Nanobody changes against the HTH LytTR-type domain-containing protein from Emergencia timonensis

Target, HTH LytTR-type domain-containing protein, numbered along the chain shown: MIHILILCKEKKDIAVLSDSICRCVEDSLCLISTVDPEEAKTIITRREITFDLFILGVRLGKRSGYIMEKMIRQYHIYKQTPILFVTEESYNLIGFPPLATFQAYKRCNYLSLPLDKIDIQAKVSLYLDAIADRQRQNEESRRCLDLKGSGGIEKVPLKSILYLEIQNKTCSIYTLQGKYIVKRTSLIRVLEEICSDDVIRCHRFFAVNIKNIDFVERHDSRIWYLHLKGTNQTCPASRVYLKDILPFA
Starting nanobody, also numbered sequentially along its chain: QVQLQESGGGLVQAGGSLRVSCAASGRTSIINDMAWFRQAPGKEREFLAAMTILGITNYGDSVRGRFTISRDYAKNSVDLQLDGLRPEDTAVYYCAASFLYTSSTAEEEYDYWGQGTQVTVSS

Structure prediction before any mutation:
């Protein structure tokens, strides 16, 4: 199943994109389309669907498609996902990027208004192999984490991670399989090694797997407790991080 | 081009139950939201229920707790289970679909419509 998100200001442009893409994608296809950047942000942050391609209007009223790109690129799974921008400007004027941005250019391209069916189909087809490679890589790289256990290196499924706690440069990784320790580290370094959009910081000293939150308990205006599936354990969450967690609870 | 076909309408006694179904065909990969509306004679079309491509449901106030929407994404179909039916529920029931993801319940936001199925509730 190929999943594509389309966000454009004009319904007529979405209609042309949808028609053109349906004609050139032979496999199972799901197009999610909206004119509203806030709806698109909600769809992306819920992460019930992993998108293989984003098509973003550059002008979205008071918002910019480039701001939406920056938000998308904060997710590890989307760092290499192709984005097609829809713009009134000539893509020749947008750029001859410096060599340092060449890799970003390969992950991004442009469609000029008025939209051309042949151009849409050519550029979508260009990404089909990249989409298949991204799907294969994401499945393989996100199954397990290698952690030192009592009997040596153990493969710990990322889905089994409950929460992380950092204390005195030592990170405790709590999982359904047990507790693992990583010494001489920081929460940020452990989160980078995990490389999962599901394991996010929820407190200065804690991170949680949002897929394993059962329910959220409010204690006061500043502190919530995250109750975790399959255990009686809880993980504290602070107000500063709560907006990143609540859509998943 | 999306075509919608309703089925399952008919005559039922007050307090009874009925299930109406809607099957989508054609370019179903562009369907985001599916919804049910109804229209009684001499009245405006009324929103009953919707389900998005993400499984989020919305119900009209007059039917909340009595009607249940369900959707089969593989078959591109949407059903409405009508429970606790009353004579005032008598109407033509319409299936609708949108190619945009939207939170709106307004009929103007739906691009594709079925021909409707008659539900008649006798006292």
């Amino acid at each position: 199943m190929i999943h594509i998100l389309i966000l454009c200001k004009e319904k007529k442009d979405i209609a042309v994109l949808s028609d053109s893409i349906c004609r050139c994608v032979e496999d199972s296809l799901c197009l999610i389309s909206t004119v509203d950047p806030e709806e698109a942000k909600t769809i992306i942050t819920r992460r019930e669907i992993t998108f293989d391609l984003f098509i973003l209007g550059v002008r979205l009223g008071k918002r910019s498609g480039y701001i939406m790109e920056k938000m998308i690129r904060q997710y590890h799974i989307y760092k290499q996902t192709p984005i097609l921008f829809v713009t009134e400007e000539s893509y020749n004027l947008i750029g001859f990027p410096p060599l340092a941005t060449f890799q970003a250019y390969k992950r991004c391209n442009y469609l000029s208004l008025p939209l051309d069916k042949i151009d849409i189909q050519a550029k979508v087809s260009l990404y089909l192999d990249a989409i298949a490679d991204r799907q294969r890589q994401n499945e393989e790289s996100r199954r397990c984490l290698d952690l030192k256990g009592s009997g040596g290196i153990e493969k710990v499924p990322l889905k089994s991670i409950l929460y992380l706690e950092i204390q005195n440069k030592t990170c405790s990784i709590y999982t359904l399989q047990g507790k693992y320790i990583v010494k001489r580290t920081s929460l940020i370094r452990v989160l980078e090694e995990i490389c999962s959009d599901d394991v996010i910081r929820c407190h200065r000293f804690f991170a949680v797997n949002i897929k394993n939150i059962d329910f959220v308990e409010r204690h006061d205006s500043r502190i919530w407790y995250l109750h975790l599936k399959g255990t009686n354990q809880t993980c504290p969450a602070s107000r500063v991080y709560l907006k990143d967690i609540l859509p998943f609870a | 081009q999306v075509q919608l076909q309703e089925s399952g309408g008919g005559l039922v006694q007050a307090g009874g139950s009925l299930r109406v179904s809607c099957a989508a065909s054609g370019r179903t990969s562009i369907i985001n939201d599916m919804a049910w509306f109804r229209q009684a004679p001499g009245k405006e079309r009324e929103f009953l229920a919707a389900m998005t491509i993400l499984g989020i449901t919305n119900y009209g106030d007059s039917v909340r707790g009595r009607f249940t929407i369900s959707r089969d994404y593989a078959k591109n179909s949407v059903d409405l289970q009508l429970d606790g039916l009353r004579p005032e529920d008598t109407a033509v029931y319409y299936c609708a679909a949108s190619f945009l993801y939207t939170s709106s319940t307004a009929e103007e936001e739906y691009d594709y419509w079925g021909q409707g199925t008659q539900v008649t509730v006798s006292s």

The structures and binding effects described here were all inferred by computation; none was observed in an experiment.

Round 1 applied D33->N/S103->H to the starting design, which served as the reference. D33 sits in CDR1 and S103 in CDR3. The pair was computed to rank far better, so both changes were carried forward into a new reference. S103 had only grazed target E39, whereas H103 formed a hydrogen bond to it. Histidine's larger polar side chain probably helps it engage the acidic E39. Residue 33 had no steady target contact either before or after, so the contacts do not show what N33 contributed, and the two changes were not tested apart.

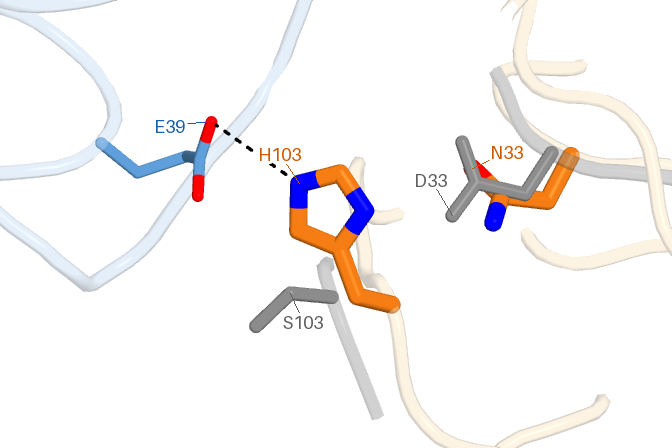
The changes S103->H and D33->N near target E39, with the old side chains in gray, the new ones in orange and the target's residues in blue. Here and below, any dashes link polar atoms that lie close in one sampled model; a bond that most other predictions lack is treated as absent in the text.

Round 2 tried S29->I/F99->I, one change in CDR1 and one in CDR3. The predicted effect was negative and large, and the reference stayed as it was. In the reference, S29 rested against target L29 and paired backbone to backbone with target L31, while F99 covered target K11, I14 and A15. The model could not place the variant reliably, so its new contacts cannot be read. Isoleucine lacks the broad aromatic ring of F99, which may have weakened cover over K11, I14 and A15, but the share of each change is unknown.

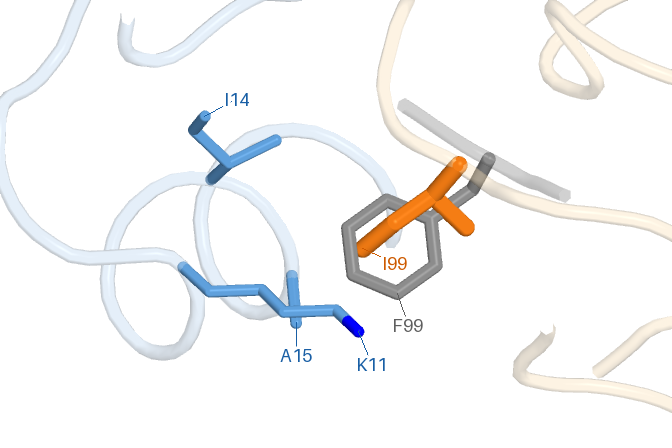
The change F99->I beside target K11, I14 and A15.

Round 3 combined I56->A in CDR2 with Y101->K in CDR3. This variant ranked far worse in the computation and was not kept. I56 had made only marginal contact with target R46. Y101 did more: it lay against target I32, E39 and I43, and its backbone paired with that of target S33. No dependable pose came out for the variant, so what K101 does is unclear. A plausible reason is that lysine puts a charge where an aromatic side chain had met the greasy I32 and I43.

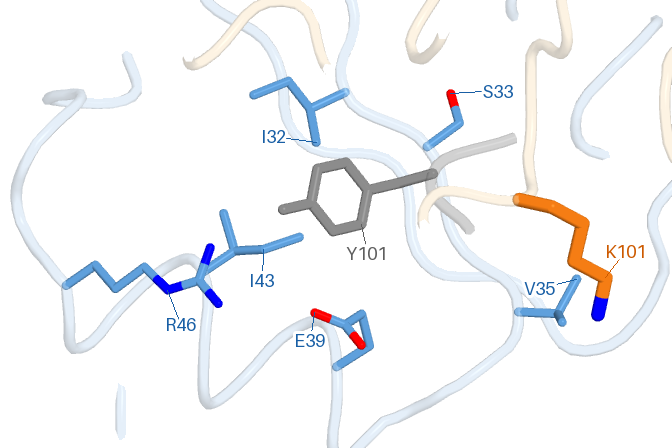
The change Y101->K, laid onto the earlier design's pose, with target I32, S33, V35, E39, I43 and R46.

Round 4 brought R27->K/N32->A in CDR1 together with I53->V in CDR2. It was predicted to be strongly deleterious, and the reference was retained. K27 kept the salt bridge with target D19 but lost the contacts R27 had made with target C22 and R23. A32 had no steady contact, whereas the N32 side chain had hydrogen-bonded to the backbone of target L31 and S33 and touched I32. V53 still met target I32 but no longer C30. Alanine cannot make the side-chain hydrogen bonds of asparagine, a likely part of the loss, though the three changes cannot be separated. New contacts from L54 to target I32 and from L100 to target V35 did not make up for it.

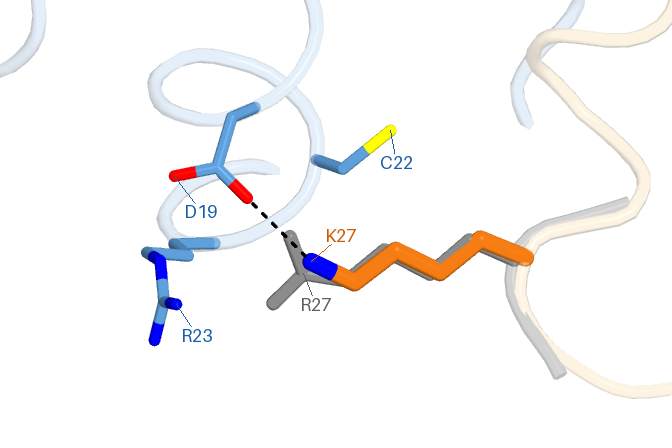
The change R27->K near target D19, C22 and R23.

Round 5 tested R27->G in CDR1 and L54->S in CDR2. The computed result was highly unfavorable, and neither change was carried forward. R27 had held its salt bridge with target D19 and lain against C22 and R23; L54 had rested on target I43 and I49. The variant's pose was too uncertain to compare. Glycine has no side chain with which to keep the salt bridge, and that may have contributed, alongside the swap of a greasy leucine for a small polar serine.

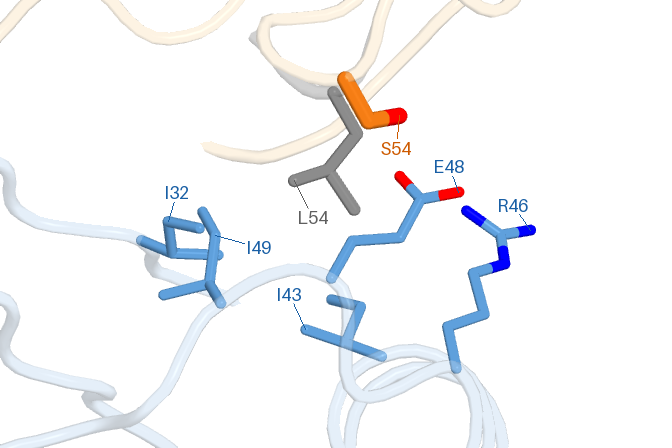
The change L54->S, laid onto the earlier design's pose, with target I32, I43, R46, E48 and I49.

Round 6 changed two CDR3 residues, L100->T/H103->Y. The pair was predicted to be deleterious, and the reference did not change. T100 still touched target K11 and I14 but lost contact with S33. Y103 lay against target E39 in place of the hydrogen bond from H103. L54 gained contact with target I32, and the backbone of E109 gained a hydrogen bond to target K11, yet the ranking still fell. Threonine is smaller and more polar than leucine, which may suit the contact with I14 less well.

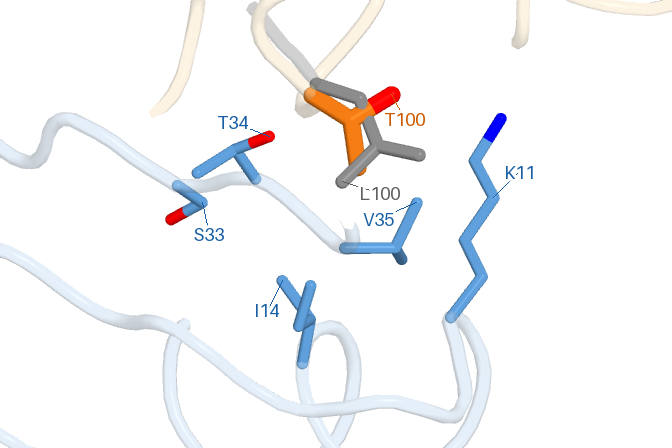
The change L100->T among target K11, I14, S33, T34 and V35.

Round 7 paired L54->I in CDR2 with D111->R in CDR3. A large predicted loss followed, and the reference was kept. I54 held on to target I49 but traded I43 for R46. R111 had no steady contact, whereas D111 had formed a salt bridge with target K11. Binder E109 picked up a salt bridge with K11, while F99 lost its contact with that residue. Arginine carries the same charge as K11, so it cannot replace the aspartate's attraction; this is a probable cause, though L54->I may share the blame.

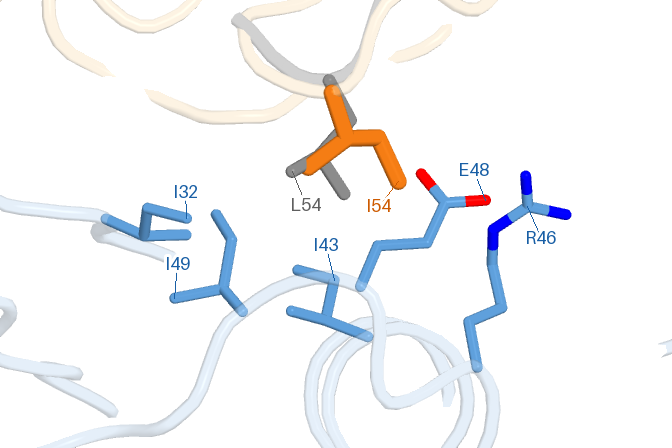
The change L54->I beside target I32, I43, R46, E48 and I49.

Round 8 made three changes, S29->N/I30->L in CDR1 and F99->L in CDR3. The variant was computed to be unfavorable and was set aside. N29 still touched target L29 but lost the backbone pairing with L31. L30 rested more firmly on target S18 and C22 than I30 had. L99 kept only A15 out of the three residues F99 had covered. There were gains elsewhere, from L54 to target I32, from L100 to V35, and from the backbone of E109 to K11. The smaller, non-aromatic leucine at 99 could explain part of the drop.

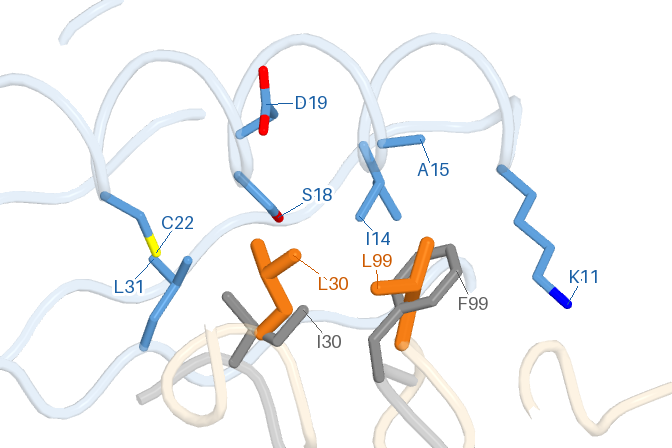
The changes F99->L and I30->L with target K11, I14, A15, S18, D19, C22 and L31.

Round 9 altered L54->V in CDR2 and L100->S in CDR3. It ranked far worse by prediction, leaving the reference in place. L54 had covered target I43 and I49, and L100 had met K11, I14 and S33. The variant could not be positioned with confidence, so its contacts say nothing certain. Both changes trim a greasy side chain, which probably costs hydrophobic cover, but neither was tested alone.

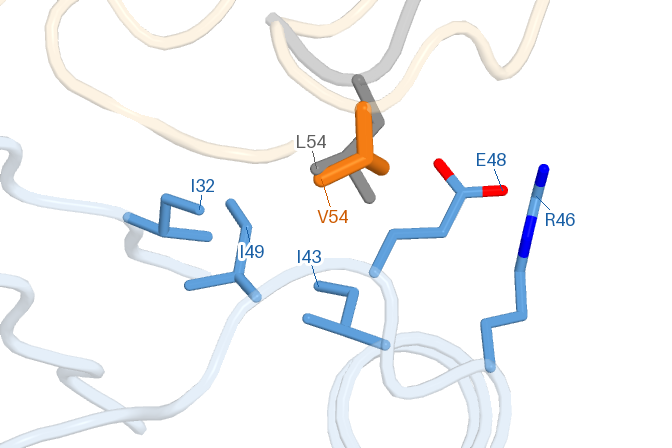
The change L54->V beside target I32, I43, R46, E48 and I49.

Round 10 tried R27->S/I30->M in CDR1 with F99->Y in CDR3. The predicted effect was negative, and the reference held. S27 kept contact with target C22 but lost the salt bridge with D19. M30 settled against target S18 and C22. Y99 kept all of F99's contacts and added a side-chain hydrogen bond to the backbone of K11, while the S29 side chain gained one to the backbone of target L29. Since the contacts at 30 and 99 were kept or increased, the uncharged serine's loss of the D19 salt bridge is the likeliest visible cause.

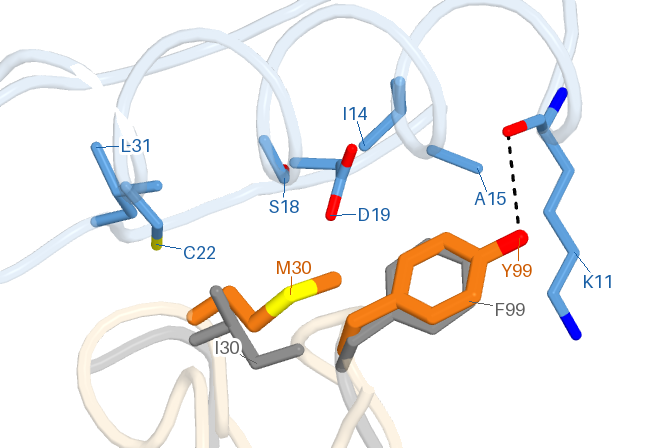
The changes F99->Y and I30->M with target K11, I14, A15, S18, D19, C22 and L31.

Round 11 tested two CDR1 changes, R27->V/S29->R. Together they were predicted to be strongly deleterious, so the reference remained. Before the change, R27 bridged to target D19, and S29 met L29 and paired with the backbone of L31. The model gave no trustworthy placement for the variant, so R29 could not be judged here. Valine has no charge to offer D19, which may account for some of the loss.

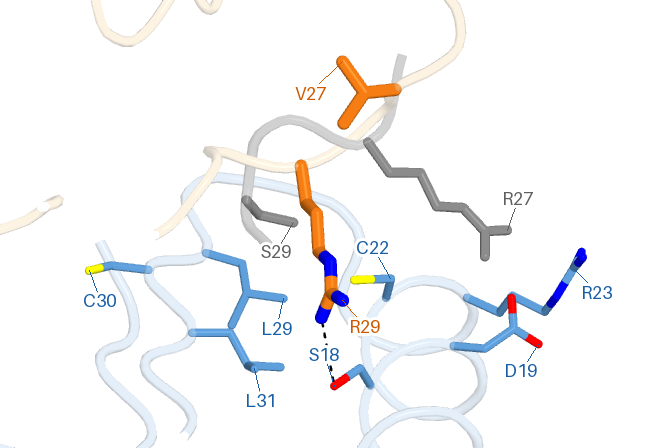
The changes S29->R and R27->V near target S18, D19, C22, R23, L29, C30 and L31.

Round 12 combined I30->L in CDR1, I56->V in CDR2 and F99->V in CDR3. The computation ranked it worse, and nothing was carried forward. L30 gained firmer contact with target S18 and C22, while V56 lost the slight contact with R46. V99 only brushed K11 and S33, giving up I14 and A15. The backbone pairing between S29 and target L31 also disappeared, despite new contacts from L54 to I32 and from L100 to V35. Valine is probably too small to cover what phenylalanine covered.

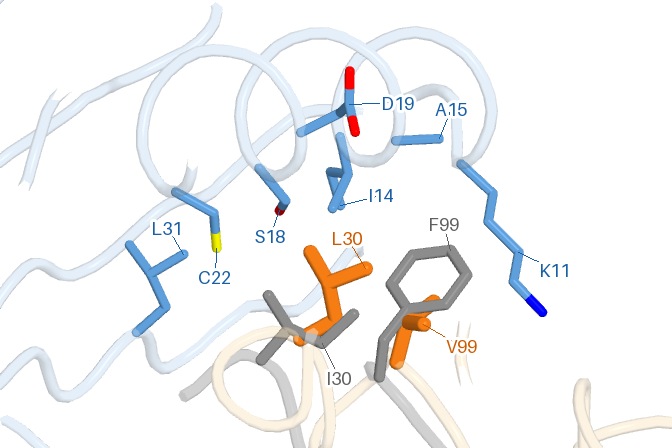
The changes F99->V and I30->L with target K11, I14, A15, S18, D19, C22 and L31.

Round 13 returned to two CDR3 positions with L100->Q/H103->T. A large predicted loss resulted, and the reference was unchanged. Q100 lay against target V35 instead of K11, I14 and S33. T103 merely skimmed E39, without the hydrogen bond H103 had made. Polar glutamine may be a poor replacement for leucine beside I14, though the weakened contact at 103 could matter as much.

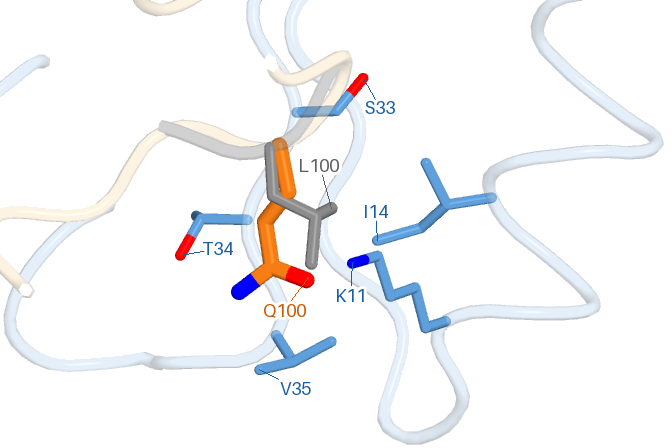
The change L100->Q among target K11, I14, S33, T34 and V35.

Round 14 joined I30->L in CDR1, I53->V in CDR2 and F99->Y in CDR3. The set was computed to be highly unfavorable and was not adopted. L30 again sat against target S18 and C22, and Y99 again kept F99's contacts while its side chain bonded to the backbone of K11. V53 kept I32 but lost C30, and S29 lost its backbone pairing with L31. The smaller valine at 53 may be part of the cause, but the contacts do not fully explain so large a drop.

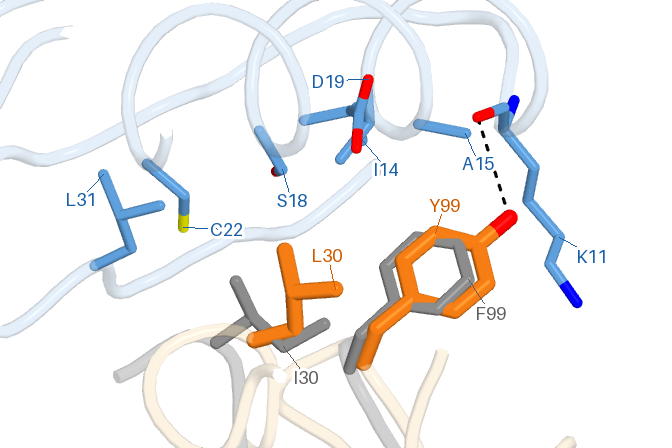
The changes F99->Y and I30->L with target K11, I14, A15, S18, D19, C22 and L31.

Round 15 applied S29->R in CDR1 and L100->I/Y101->L in CDR3. The trio was predicted to be beneficial, and all three changes entered the new reference. The R29 side chain hydrogen-bonded to the backbone of target C22, V25 and D27 and rested on C22 and L29, though the backbone pairing with L31 was lost. I100 kept K11 and I14 but not S33. L101 kept its backbone pairing with S33 and its contact with E39, while giving up I32 and I43. I30 gained contact with S18, and L54 lost I49. Arginine's longer, polar side chain probably supplied much of the gain, but no variant isolated it.

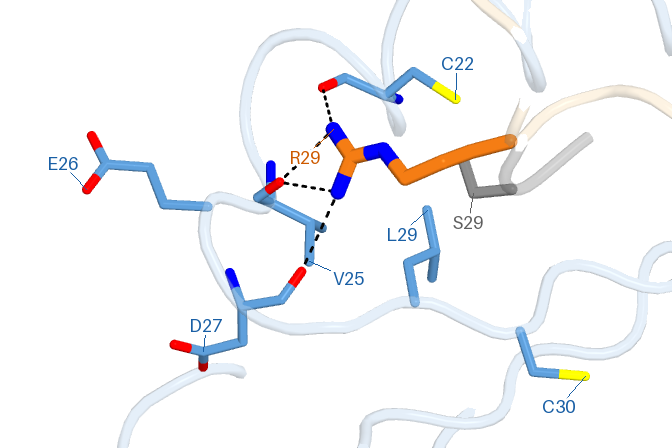
The change S29->R near target C22, V25, E26, D27, L29 and C30.

Round 16 made two CDR1 changes to this reference, R27->S/I30->Y. It ranked worse in the computation, and the reference stood. S27 had no steady contact, so the salt bridge with target D19 and the contact with C22 were gone. Y30 spread over S18, D19 and C22, where I30 had met only S18. I100 gained V35, but I53 lost I32. The wider contact from tyrosine apparently did not offset the missing charge at 27.

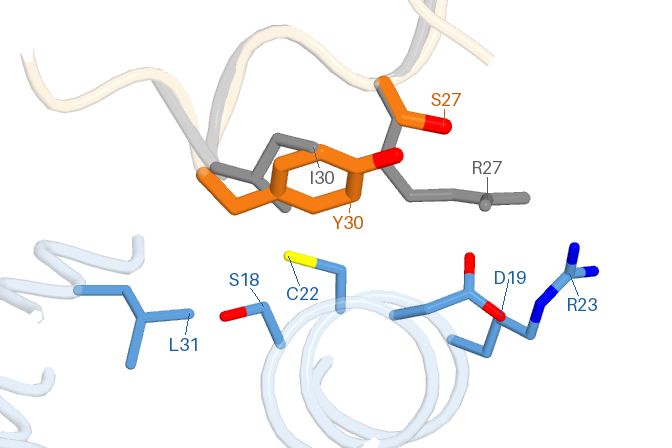
The changes I30->Y and R27->S near target S18, D19, C22, R23 and L31.

The best design overall was the one from round 15, carrying S29->R/D33->N/L100->I/Y101->L/S103->H relative to the start. It was predicted to rank far better than the starting nanobody, with a confidently modelled interface.

Best design: QVQLQESGGGLVQAGGSLRVSCAASGRTRIINNMAWFRQAPGKEREFLAAMTILGITNYGDSVRGRFTISRDYAKNSVDLQLDGLRPEDTAVYYCAASFILTHSTAEEEYDYWGQGTQVTVSS

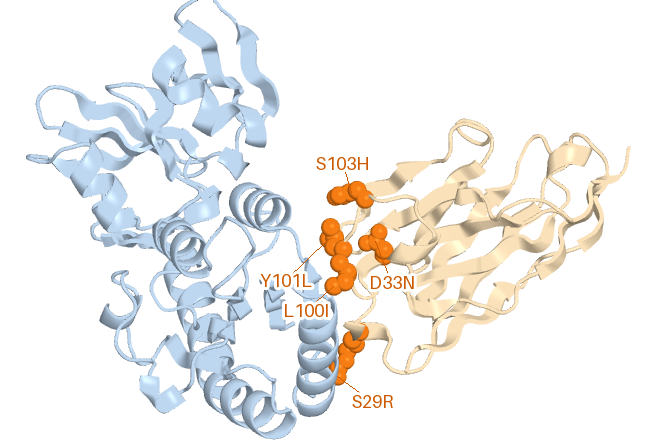
The whole complex, with the target in pale blue, the binder in pale orange and the side chains that differ from the start as orange spheres.

For this target, the predictions favor a CDR1 that pairs charge with polar reach. Arginine at 27 is the safest choice: K, G, S and V all appeared in variants that ranked worse, and even lysine, which kept the D19 salt bridge, did not rescue its set. Arginine at 29 looks useful for reaching the backbone of C22, V25 and D27, but only with R27 in place has it appeared in a favorable set. N32 is worth keeping for its side-chain hydrogen bonds to the backbone of L31 and S33. At 30, larger side chains added contacts without any variant ranking better.

In CDR2, the predictions favor keeping I53 and L54, which meet the greasy I32 and I43. Valine at 53, and serine, isoleucine or valine at 54, all came in sets that ranked far worse, always with other changes.

In CDR3, a large aromatic side chain at 99 seems to suit K11, I14 and A15. Phenylalanine is the safest; tyrosine kept the contacts, but its sets still ranked worse. Position 100 favors a greasy leucine or isoleucine over T, S or Q. Position 101 tolerated leucine, with its backbone pairing to S33 intact, while lysine there is best avoided. Histidine at 103 suits E39 better than the tyrosine or threonine sets did, and an acidic residue at 111 suits K11, where arginine is a poor bet. N33 belongs to the best design, but its own effect remains unexplained. Most of these lessons come from combined changes, so they are best read as leanings and not as settled rules.